Student: How can a nanobody grip a patch of the DNA primase DnaG from Nanoarchaeum equitans, where acidic and basic side chains flank exposed nonpolar ones?

The target: MAKFAPVQYKYIIKAEFEIDGIVDREDIIGAIFGQTEGLLGMELDLRELQKQGKLGRIEVEYKRVGNKTIGTITIPTSLKAVETSLIAAAIETVDRVGPAKARFRVKEIVDVRSSKREYIRNRAKELFVQLLSKTAPDIEELRRELEEAYYSKQLIEYGEEKLPAGPLVEKSDEIILVEGRADVVNLVKHGILNVLGMNGINIPKSVVELSKRKKVTLFIDGDRGGELVLRNLLAAGADIDYVAVAPPGREVEELTNKEILKALKSKIPLEQYIKNLRISINNDENKEKYKELLSKVFDTKKAIVFDEQFNIIDEKPLEEIDKLPSAYGIAIDKILDNETYAKIKGKYQLILALDSNVNAQERVITLKDIQ

The starting nanobody: EVQLVESGGGVVQPGGSLRLSCAASGFSFSSYYLYWYRQAAGIERELIASISRGGETNYVDSVKGRFTISRDNSENTMYLQMNSLRAEDTGLYYCAAKSYTYGWNPQLYEYWGQGTLVTVSS

This is the structural model for those sequences.
């Protein structure tokens, strides 16, 4: 059988489109040909170029989002750069697909030969790591270390705090905010490039400022630590639009590609997330125990410590709160402030208070939370 | 000469079904995208279902799983099968046909029916 000798394309035009309606693939292609007819003269007519083999088959990929069709087109060409650029510009003039309004935007023109060399470089690095994985006992750990080192080089530094970030954080209108560097590396590894980390110490000033300019999705661990991060961000004045949560008991830094995509697809508006937290407290099987304990301390000027069965272990006046033993929880007859929290920090897993002015590490339940 | 005529509207109990039809005269559906719109009292007309020339369908969330749009180009007719009807489905239902021509005189062709009333009441 004779070897296949395909046309050697030099460039690939990649364009994105958004169409205000549901349309057939044939009409997307037809609009490109029909609305560019005559714009560039006879020698650059797209139908004629395709007949001559100088323009490849137009490939269309799309999805339906509500009443919109959103997707991409790919057009290979053997033309020179100038003619390819003219055709790409003409495609951006397409403003209708069938009866629907449309917008086309060229994302890039790919030089086929340059892309091949970059593929070879990247693939060779991957194959080298795989070779090492097959020849040594703990190669999976070594592979993770090499992959981390590789993807860490793709990170940029953002802001005065030199925060770890993906390369698209400044260019994107939408940001995925995560707690630390390991989370950033894992997301970048899986192709999420508009990600910003916080370095884990305090809520960075740059994060708060950025949140007021861009749409922000906070991607948090599936435990109480993740809820604390959100609480701290809101207290610092950050403008968070959406929340994505890792599966229960999982950390963002350890998620697989499928888990990351599922969590991000399932993000919810901040307001709804806060509402769901209130519902979760109301459905807590121990809610009545929380009410009972808070009622016992109310207007007594005392604090009560209790075990996991909600049995009272000890009680003392608020002045002696530092003398209470460590236990599962504590209930106090006051608003939790910084002075009081300093005296009980780390001694309890659960704090019941009348209200709270602090960002405590522990779970805090107030009268407002259990009404 | 060109007309779209809806039929099949009526009064039905919640949970019931109706089948709406839209018949075209004076032109052929085969080159047209077809649509069902709904207008409830005090609300703007809303698109609820669409079907492309090639049969691709789309629905608003409120009717997904309950309504089915279809077309029969040989009969020049479009249908809307409405199941599990709810009180909020009450309204005037319109069919529409739209096509766009390219070339020397590009134009949007757009035809509307007069509507058929659907009442869902207990």
């Amino acid at each position: 059988m004779a070897k296949f000798a395909p046309v050697q394309y030099k460039y690939i035009i990649k364009a994105e489109f958004e169409i205000d309606g549901i349309v057939d693939r044939e009409d997307i292609i037809g609009a490109i040909f029909g609305q560019t007819e005559g714009l560039l003269g006879m020698e650059l007519d797209l139908r004629e170029l395709q007949k001559q083999g100088k323009l490849g088959r137009i490939e269309v990929e799309y999805k339906r989002v509500g009443n919109k069709t959103i997707g991409t087109i790919t057009i290979p060409t053997s033309l020179k750069a100038v003619e390819t650029s003219l055709i790409a510009a003409a495609i951006e003039t397409v403003d209708r697909v069938g009866p629907a309004k449309a917008r086309f935007r060229v994302k890039e023109i790919v030089d086929v030969r340059s892309s091949k060399r970059e593929y070879i470089r990247n693939r060779a690095k991957e194959l080298f790591v795989q070779l090492l994985s097959k020849t040594a006992p703990d190669i999976e750990e070594l592979r993770r270390e090499l992959e981390e080192a590789y993807y860490s080089k793709q990170l940029i530094e953002y802001g005065e705090e030199k925060l770890p970030a993906g390369p698209l954080v400044e260019k994107s209108d939408e940001i995925i905010l995560v707690e630390g560097r390991a989370d950033v590396v894992n997301l970048v590894k899986h192709g999420i490039l508009n990600v910003l980390g916080m370095n884990g110490i305090n809520i960075p000033k740059s994060v708060v400022e950025l949140s007021k300019r861009k749409k922000v999705t906070l991607f948090i661990d599936g435990d109480r630590g993740g809820e604390l991060v959100l609480r701290n961000l809101l207290a610092a004045g950050a403008d968070i639009d959406y929340v994505a949560v890792a599966p229960p008991g999982r950390e963002v830094e350890e998620l697989t590609n499928k888990e990351i995509l599922k969590a991000l697809k399932s993000k919810i508006p901040l307001e709804q997330y806060i509402k769901n937290l209130r519902i979760s407290i109301n459905n807590d099987e121990n809610k009545e125990k929380y009410k009972e304990l808070l009622s016992k301390v109310f207007d007594t000027k005392k604090a009560i410590v209790f075990d996991e069965q909600f049995n009272i272990i000890d009680e003392k006046p608020l002045e002696e709160i530092d003398k209470l033993p460590s236990a599962y929880g504590i209930a106090i007859d006051k608003i939790l402030d910084n002075e009081t929290y300093a005296k009980i920090k780390g001694k309890y897993q659960l704090i019941l208070a009348l209200d709270s002015n602090v960002n405590a590490q522990e779970r805090v339940i107030t009268l407002k939370d259990i009404q | 000469e060109v007309q779209l005529v809806e039929s099949g509207g009526g009064v039905v109990q919640p949970g019931g079904s109706l089948r709406l039809s839209c018949a075209a005269s004076g032109f052929s559906f085969s080159s047209y995208y077809l649509y069902w719109y709904r207008q409830a009292a005090g609300i703007e007309r809303e698109l609820i279902a669409s079907i492309s020339r090639g049969g691709e369908t789309n629905y608003v969330d409120s009717v997904k799983g309950r309504f089915t749009i279809s077309r029969d180009n040989s009969e020049n007719t479009m249908y809307l099968q409405m199941n599990s009807l709810r009180a909020e489905d009450t309204g005037l239902y319109y069919c529409a046909a739209k096509s766009y021509t390219y070339g020397w005189n590009p134009q949007l062709y757009e035809y509307w029916g007069q509507g058929t009333l659907v009442t869902v009441s207990s």

Tutor: It must cover nonpolar surface while finding partners for any charges it shields from water. All structures and binding verdicts here are predictions, untested by experiment. Numbering runs sequentially along each chain, without an antibody scheme, and mutations always belong to the binder.

Student: Binder Tyr100 in CDR3 rests against target Arg96 and Gly98, while binder Trp104 has no lasting contact. What about Y100W with W104K?

Tutor: That probably scores below the start, which remains the current lead. The pose shifts: Trp100 meets target Asp27, Gly98 and Pro99, and Lys104 forms a backbone hydrogen bond with target Gly34. Binder Tyr102 loses target Gln35 and its bond to Gly98, perhaps offsetting those gains.

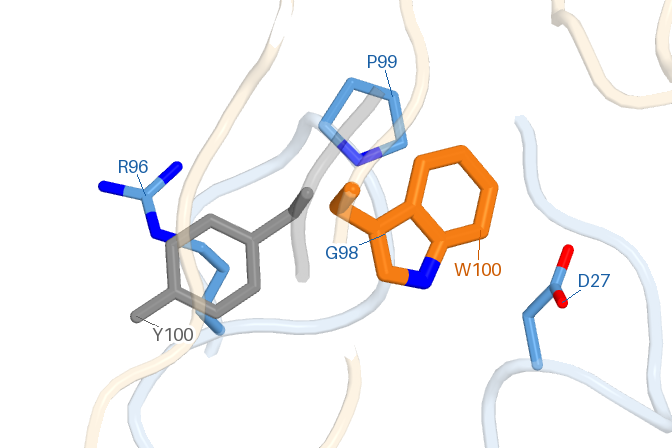
Y100W near target Asp27, Arg96, Gly98 and Pro99, with the old side chain gray, the new orange and target residues blue. Here and below, any dashes link polar atoms that lie close in one sampled model; a bond that most other predictions lack is treated as absent in the text.

Student: And S52K with Y102Q? Ser52 in CDR2 hydrogen-bonds to target Asp24; Tyr102 covers target Ala31, Gly34 and Gln35 and bonds to Gly98's backbone.

Tutor: The calculation strongly disfavors it. No reliable pose emerges, so contacts cannot show which mutation is responsible.

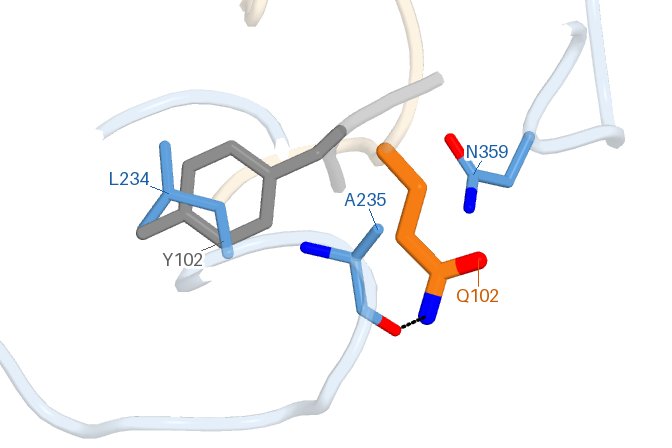
Y102Q, with the old binder overlaid on the new pose, near target Leu234, Ala235 and Asn359.

Student: What about T101R with W104K? Neither original CDR3 residue touches the target consistently.

Tutor: This scores above the start and becomes the current lead. Neither new residue makes steady contact, and binder Asn58 loses its bond to target Gly66, so the contacts leave the gain unexplained.

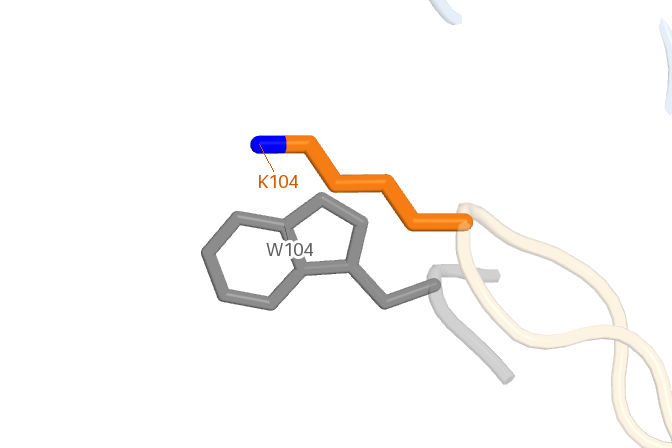
W104K, with no target residue close enough to draw.

Student: Suppose R101T reverts that noncontacting arginine, while L108W replaces a CDR3 leucine lying against target Pro99?

Tutor: The pair is predicted to destabilize the complex. Trp108 reaches target Arg96 as well as Pro99, but extra packing apparently isn't enough; either mutation could be responsible.

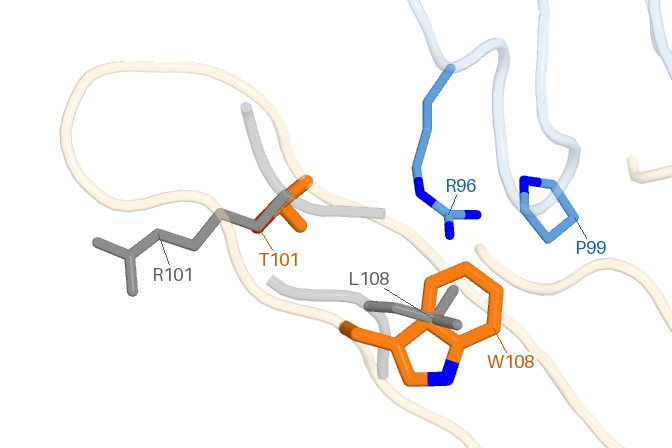
L108W and R101T, with target Arg96 and Pro99.

Student: And R101T with S50Q, where CDR2's Ser50 only grazes target Ile22?

Tutor: That is predicted to be neutral, so the current lead stays. Gln50 lies against target Ile22 and hydrogen-bonds to Asn67, possibly balancing a cost of the reversion.

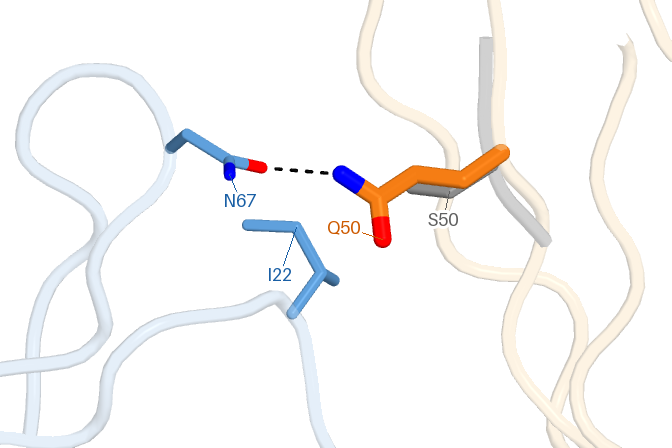
S50Q beside target Ile22 and Asn67.

Student: What does L108E alone do, replacing the leucine on target Pro99?

Tutor: It scores below the current lead. Glu108 forms a salt bridge with target Arg96, and binder Lys104 another with target Glu179. However, binder Tyr100 loses target Gly98 and binder Tyr102 loses target Gly34, suggesting that here the charge pairs come at the expense of aromatic packing.

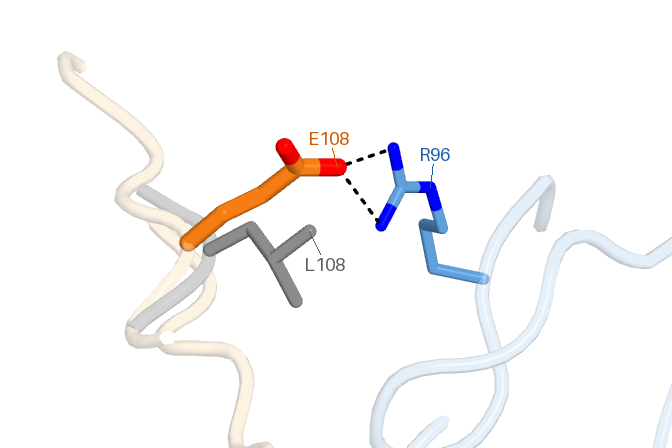
L108E near target Arg96, with the old binder overlaid on the new pose.

Student: Consider Y33W, E56D and Y100Q. Tyr33 in CDR1 touches target Val23, Asp27 and Pro99, hydrogen-bonding to Asp27 and Asp24's backbone. Glu56 in CDR2 pairs with target Arg64, and Tyr100 contacts target Arg96 and Gly98.

Tutor: Together they score level with the current lead and aren't kept. Trp33 retains the packing, adds target Gly98 and bonds to Ile22's backbone instead. Asp56 keeps the salt bridge but approaches the like-charged target Asp24, which loses its bond to binder Arg53. Gln100 keeps both neighbors. Gains and losses may cancel.

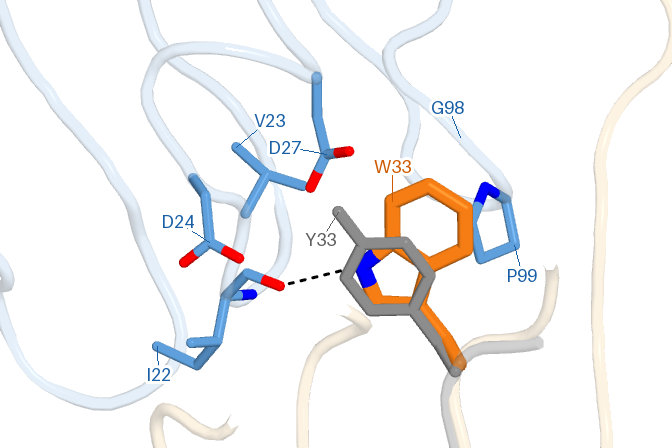
Y33W among target Ile22, Val23, Asp24, Asp27, Gly98 and Pro99.

Student: Binder Asn58 in CDR2 now touches target Ile22 and hydrogen-bonds to Asn67. How does N58Y fare?

Tutor: It is predicted to stabilize the complex and joins the current lead. Tyr58 spreads across target Ile22, Gly66 and Asn67. The broad ring probably buries enough loop surface to outweigh the lost hydrogen bond.

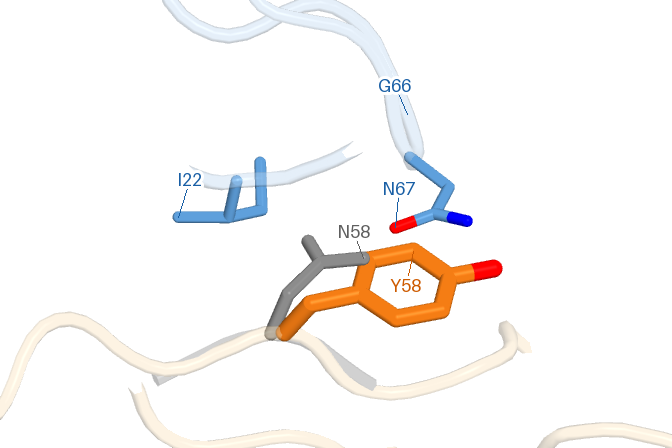
N58Y near target Ile22, Gly66 and Asn67, with the old binder overlaid on the new pose.

Student: What if Y58N removes that ring, alongside R101T and G103D? CDR3's Gly103 just brushes target Gly34.

Tutor: The design is disfavored by the calculation. Asn58 resumes its earlier contacts, while Thr101 and Asp103 hold none. Lost ring packing is a plausible contributor.

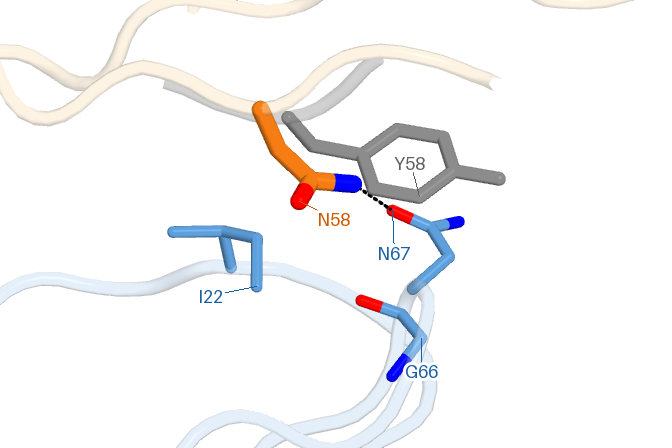
Y58N beside target Ile22, Gly66 and Asn67.

Student: And Y58N and R101T with S50M, whose serine now skims target Asn67?

Tutor: That is predicted to be deleterious. Met50 leans on target Ile22, and Asn58 bonds to target Gly66 and Asn67, apparently without compensating for the reversions.

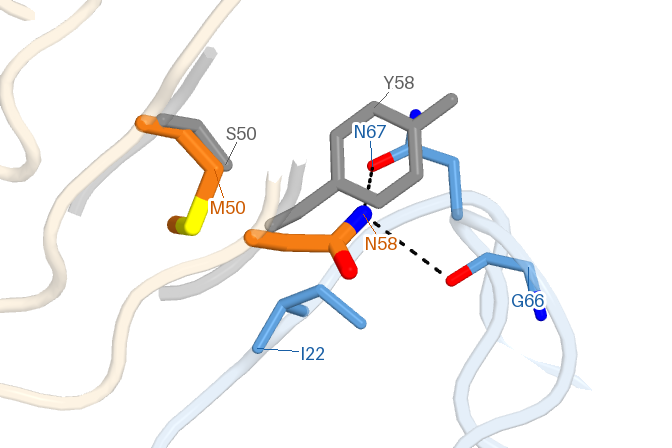
Y58N and S50M near target Ile22, Gly66 and Asn67.

Student: What about Y58N and R101T with K104R, at a lysine lacking steady contact?

Tutor: It scores below the current lead. Arg104 finds no partner either, so the reversions shared by these three designs are the likelier cause.

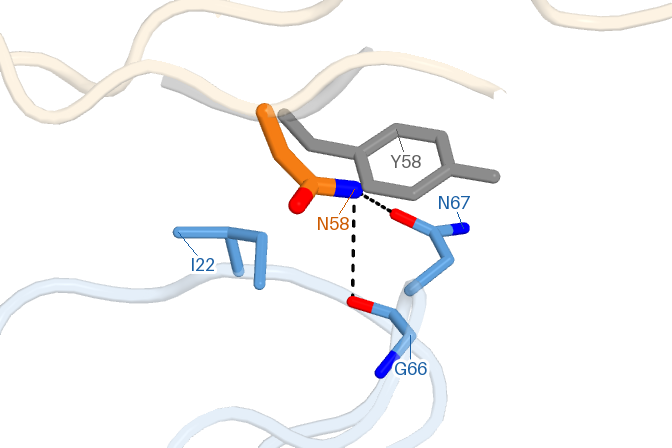
Y58N with target Ile22, Gly66 and Asn67.

Student: Take S50R, S52T and R101T. Ser50 scarcely reaches target Asn67, while Ser52 bonds to target Asp24.

Tutor: This scores far below the current lead. Arg50 contacts target Ile22 and Asn67, and Thr52 keeps the hydrogen bond while adding packing. Binder Glu56 now sits near target Asp24, so crowding and repulsion may contribute, but no mutation is isolated.

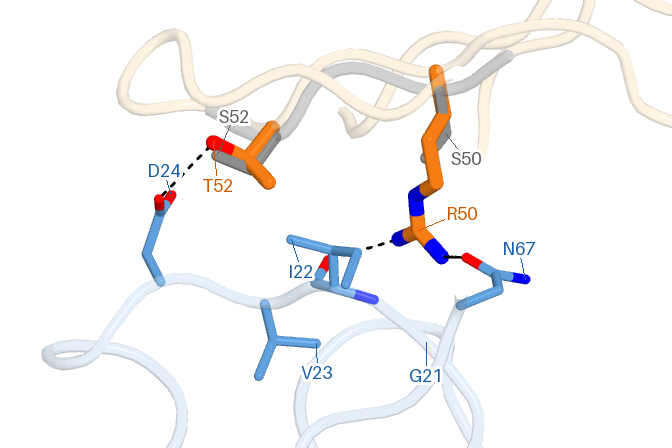
S52T and S50R near target Gly21, Ile22, Val23, Asp24 and Asn67.

Student: How about G54S with L108E? Gly54 in CDR2 bonds through its backbone to target Asp24, and Leu108 touches target Pro99.

Tutor: The calculation slightly favors the pair, and both enter the current lead. Ser54 adds a side-chain hydrogen bond to target Asp24, and Glu108 pairs with target Arg96, this time without the binder's tyrosines losing contacts. The serine may help, but Tyr58 has also arrived since L108E appeared alone, so credit is uncertain.

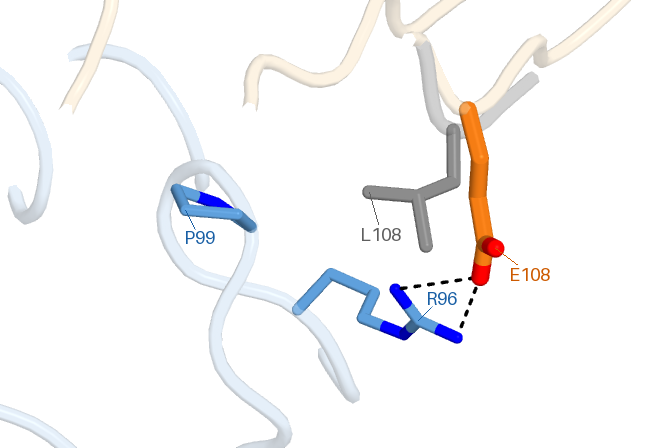
L108E beside target Arg96 and Pro99.

Student: And Y33H, at the tyrosine linking target Val23, Asp24, Asp27 and Pro99?

Tutor: It is predicted to be highly deleterious, with no dependable pose. Since tryptophan was tolerated in combination, histidine may be too small to span these residues.

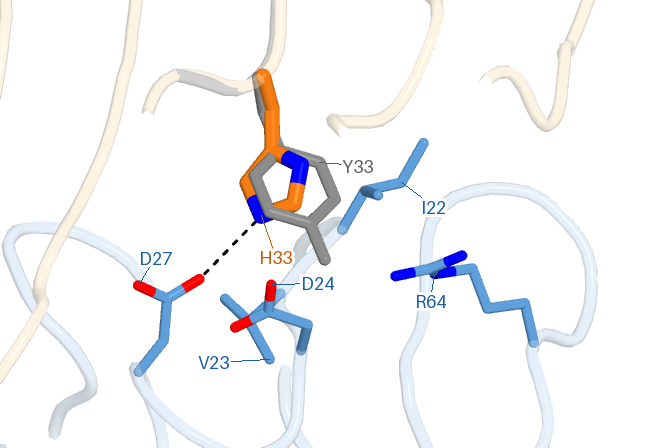
Y33H, with the old binder overlaid on the new pose, near target Ile22, Val23, Asp24, Asp27 and Arg64.

Student: What of S52T with E110D? Ser52 bonds to target Asp24; CDR3's Glu110 has no regular partner.

Tutor: This scores slightly above the current lead and replaces it. Thr52 keeps the bond and nestles against target Ile22, Val23 and Asp24, while Asp110 stays unengaged. Threonine's extra methyl may help, though it isn't tested alone and didn't rescue the design containing Arg50.

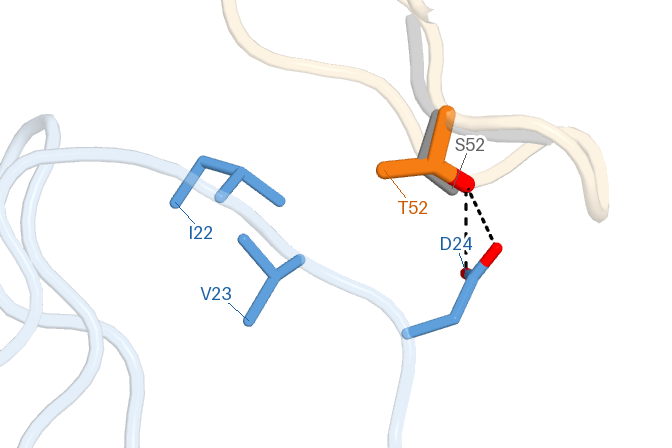
S52T against target Ile22, Val23 and Asp24.

Student: E56K reverses the charge paired with target Arg64. What happens?

Tutor: It is predicted to destabilize the complex greatly. Lys56 pairs with target Asp24 and bonds to Tyr62 instead, while binder Thr52 and Tyr102 lose packing. The new salt bridge apparently cannot replace the old one without disturbing the interface.

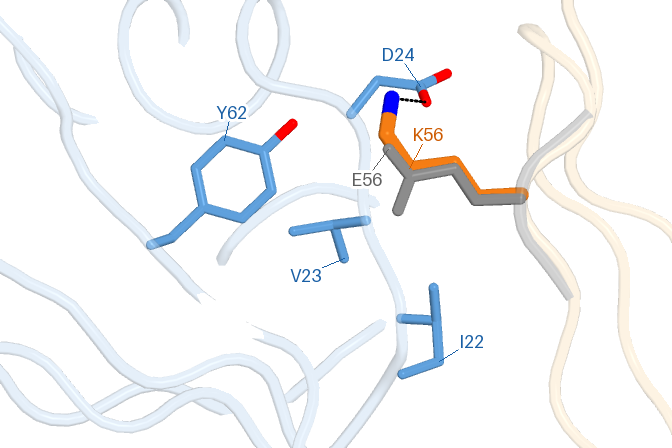
E56K near target Ile22, Val23, Asp24 and Tyr62, with the old binder overlaid on the new pose.

Student: And R53H? Arg53 in CDR2 forms a salt bridge with target Asp27 and bonds through its backbone to Asp24.

Tutor: The calculation strongly disfavors it. His53 hydrogen-bonds to target Asp24, Glu26 and Asp27, but histidine is mostly neutral, and this acidic cluster probably needs a full positive charge.

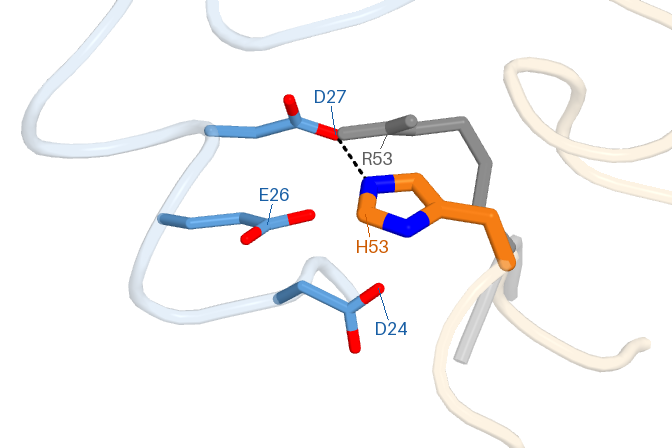
R53H beside target Asp24, Glu26 and Asp27.

Student: Which design comes out best?

Tutor: The one carrying S52T, G54S, N58Y, T101R, W104K, L108E and E110D, which scores far above the start with a confidently predicted interface: EVQLVESGGGVVQPGGSLRLSCAASGFSFSSYYLYWYRQAAGIERELIASITRSGETYYVDSVKGRFTISRDNSENTMYLQMNSLRAEDTGLYYCAAKSYRYGKNPQEYDYWGQGTLVTVSS

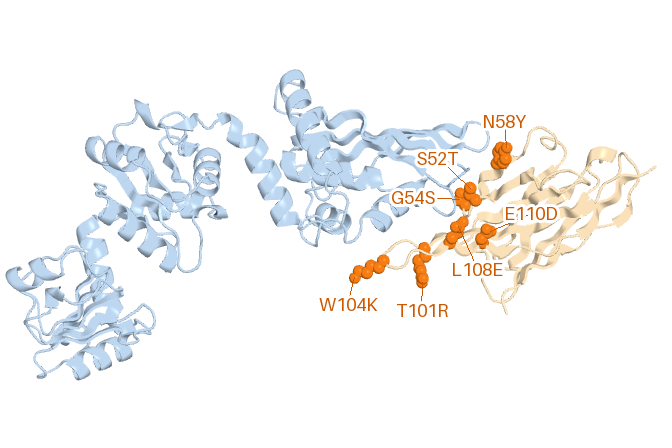
The final complex, with the target pale blue, the binder pale orange and mutated side chains as orange spheres.

Student: So what does this target want from a binder?

Tutor: The predictions favor large aromatics: binder Tyr33 across target Val23, Asp27 and Pro99, binder Tyr58 over target Ile22, Gly66 and Asn67, and, less directly tested, binder Tyr102 along the target helix bearing Gly34. Binder Lys98 and Tyr100 add packing on the target loop around Gly98.

Charges are best matched locally, binder Arg53 with target Asp27 and binder Glu56 with target Arg64. Small hydroxyl side chains at binder positions 52 and 54 appear to suit target Asp24. Binder Glu108 is favored only in combination, and binder Arg101 with Lys104 for no visible reason.

The predictions argue against shrinking binder position 33, neutralizing 53 or reversing the charge at 56, and more tentatively against long basic side chains at 50 or 52. New contacts tend to be favored only when the established ones survive.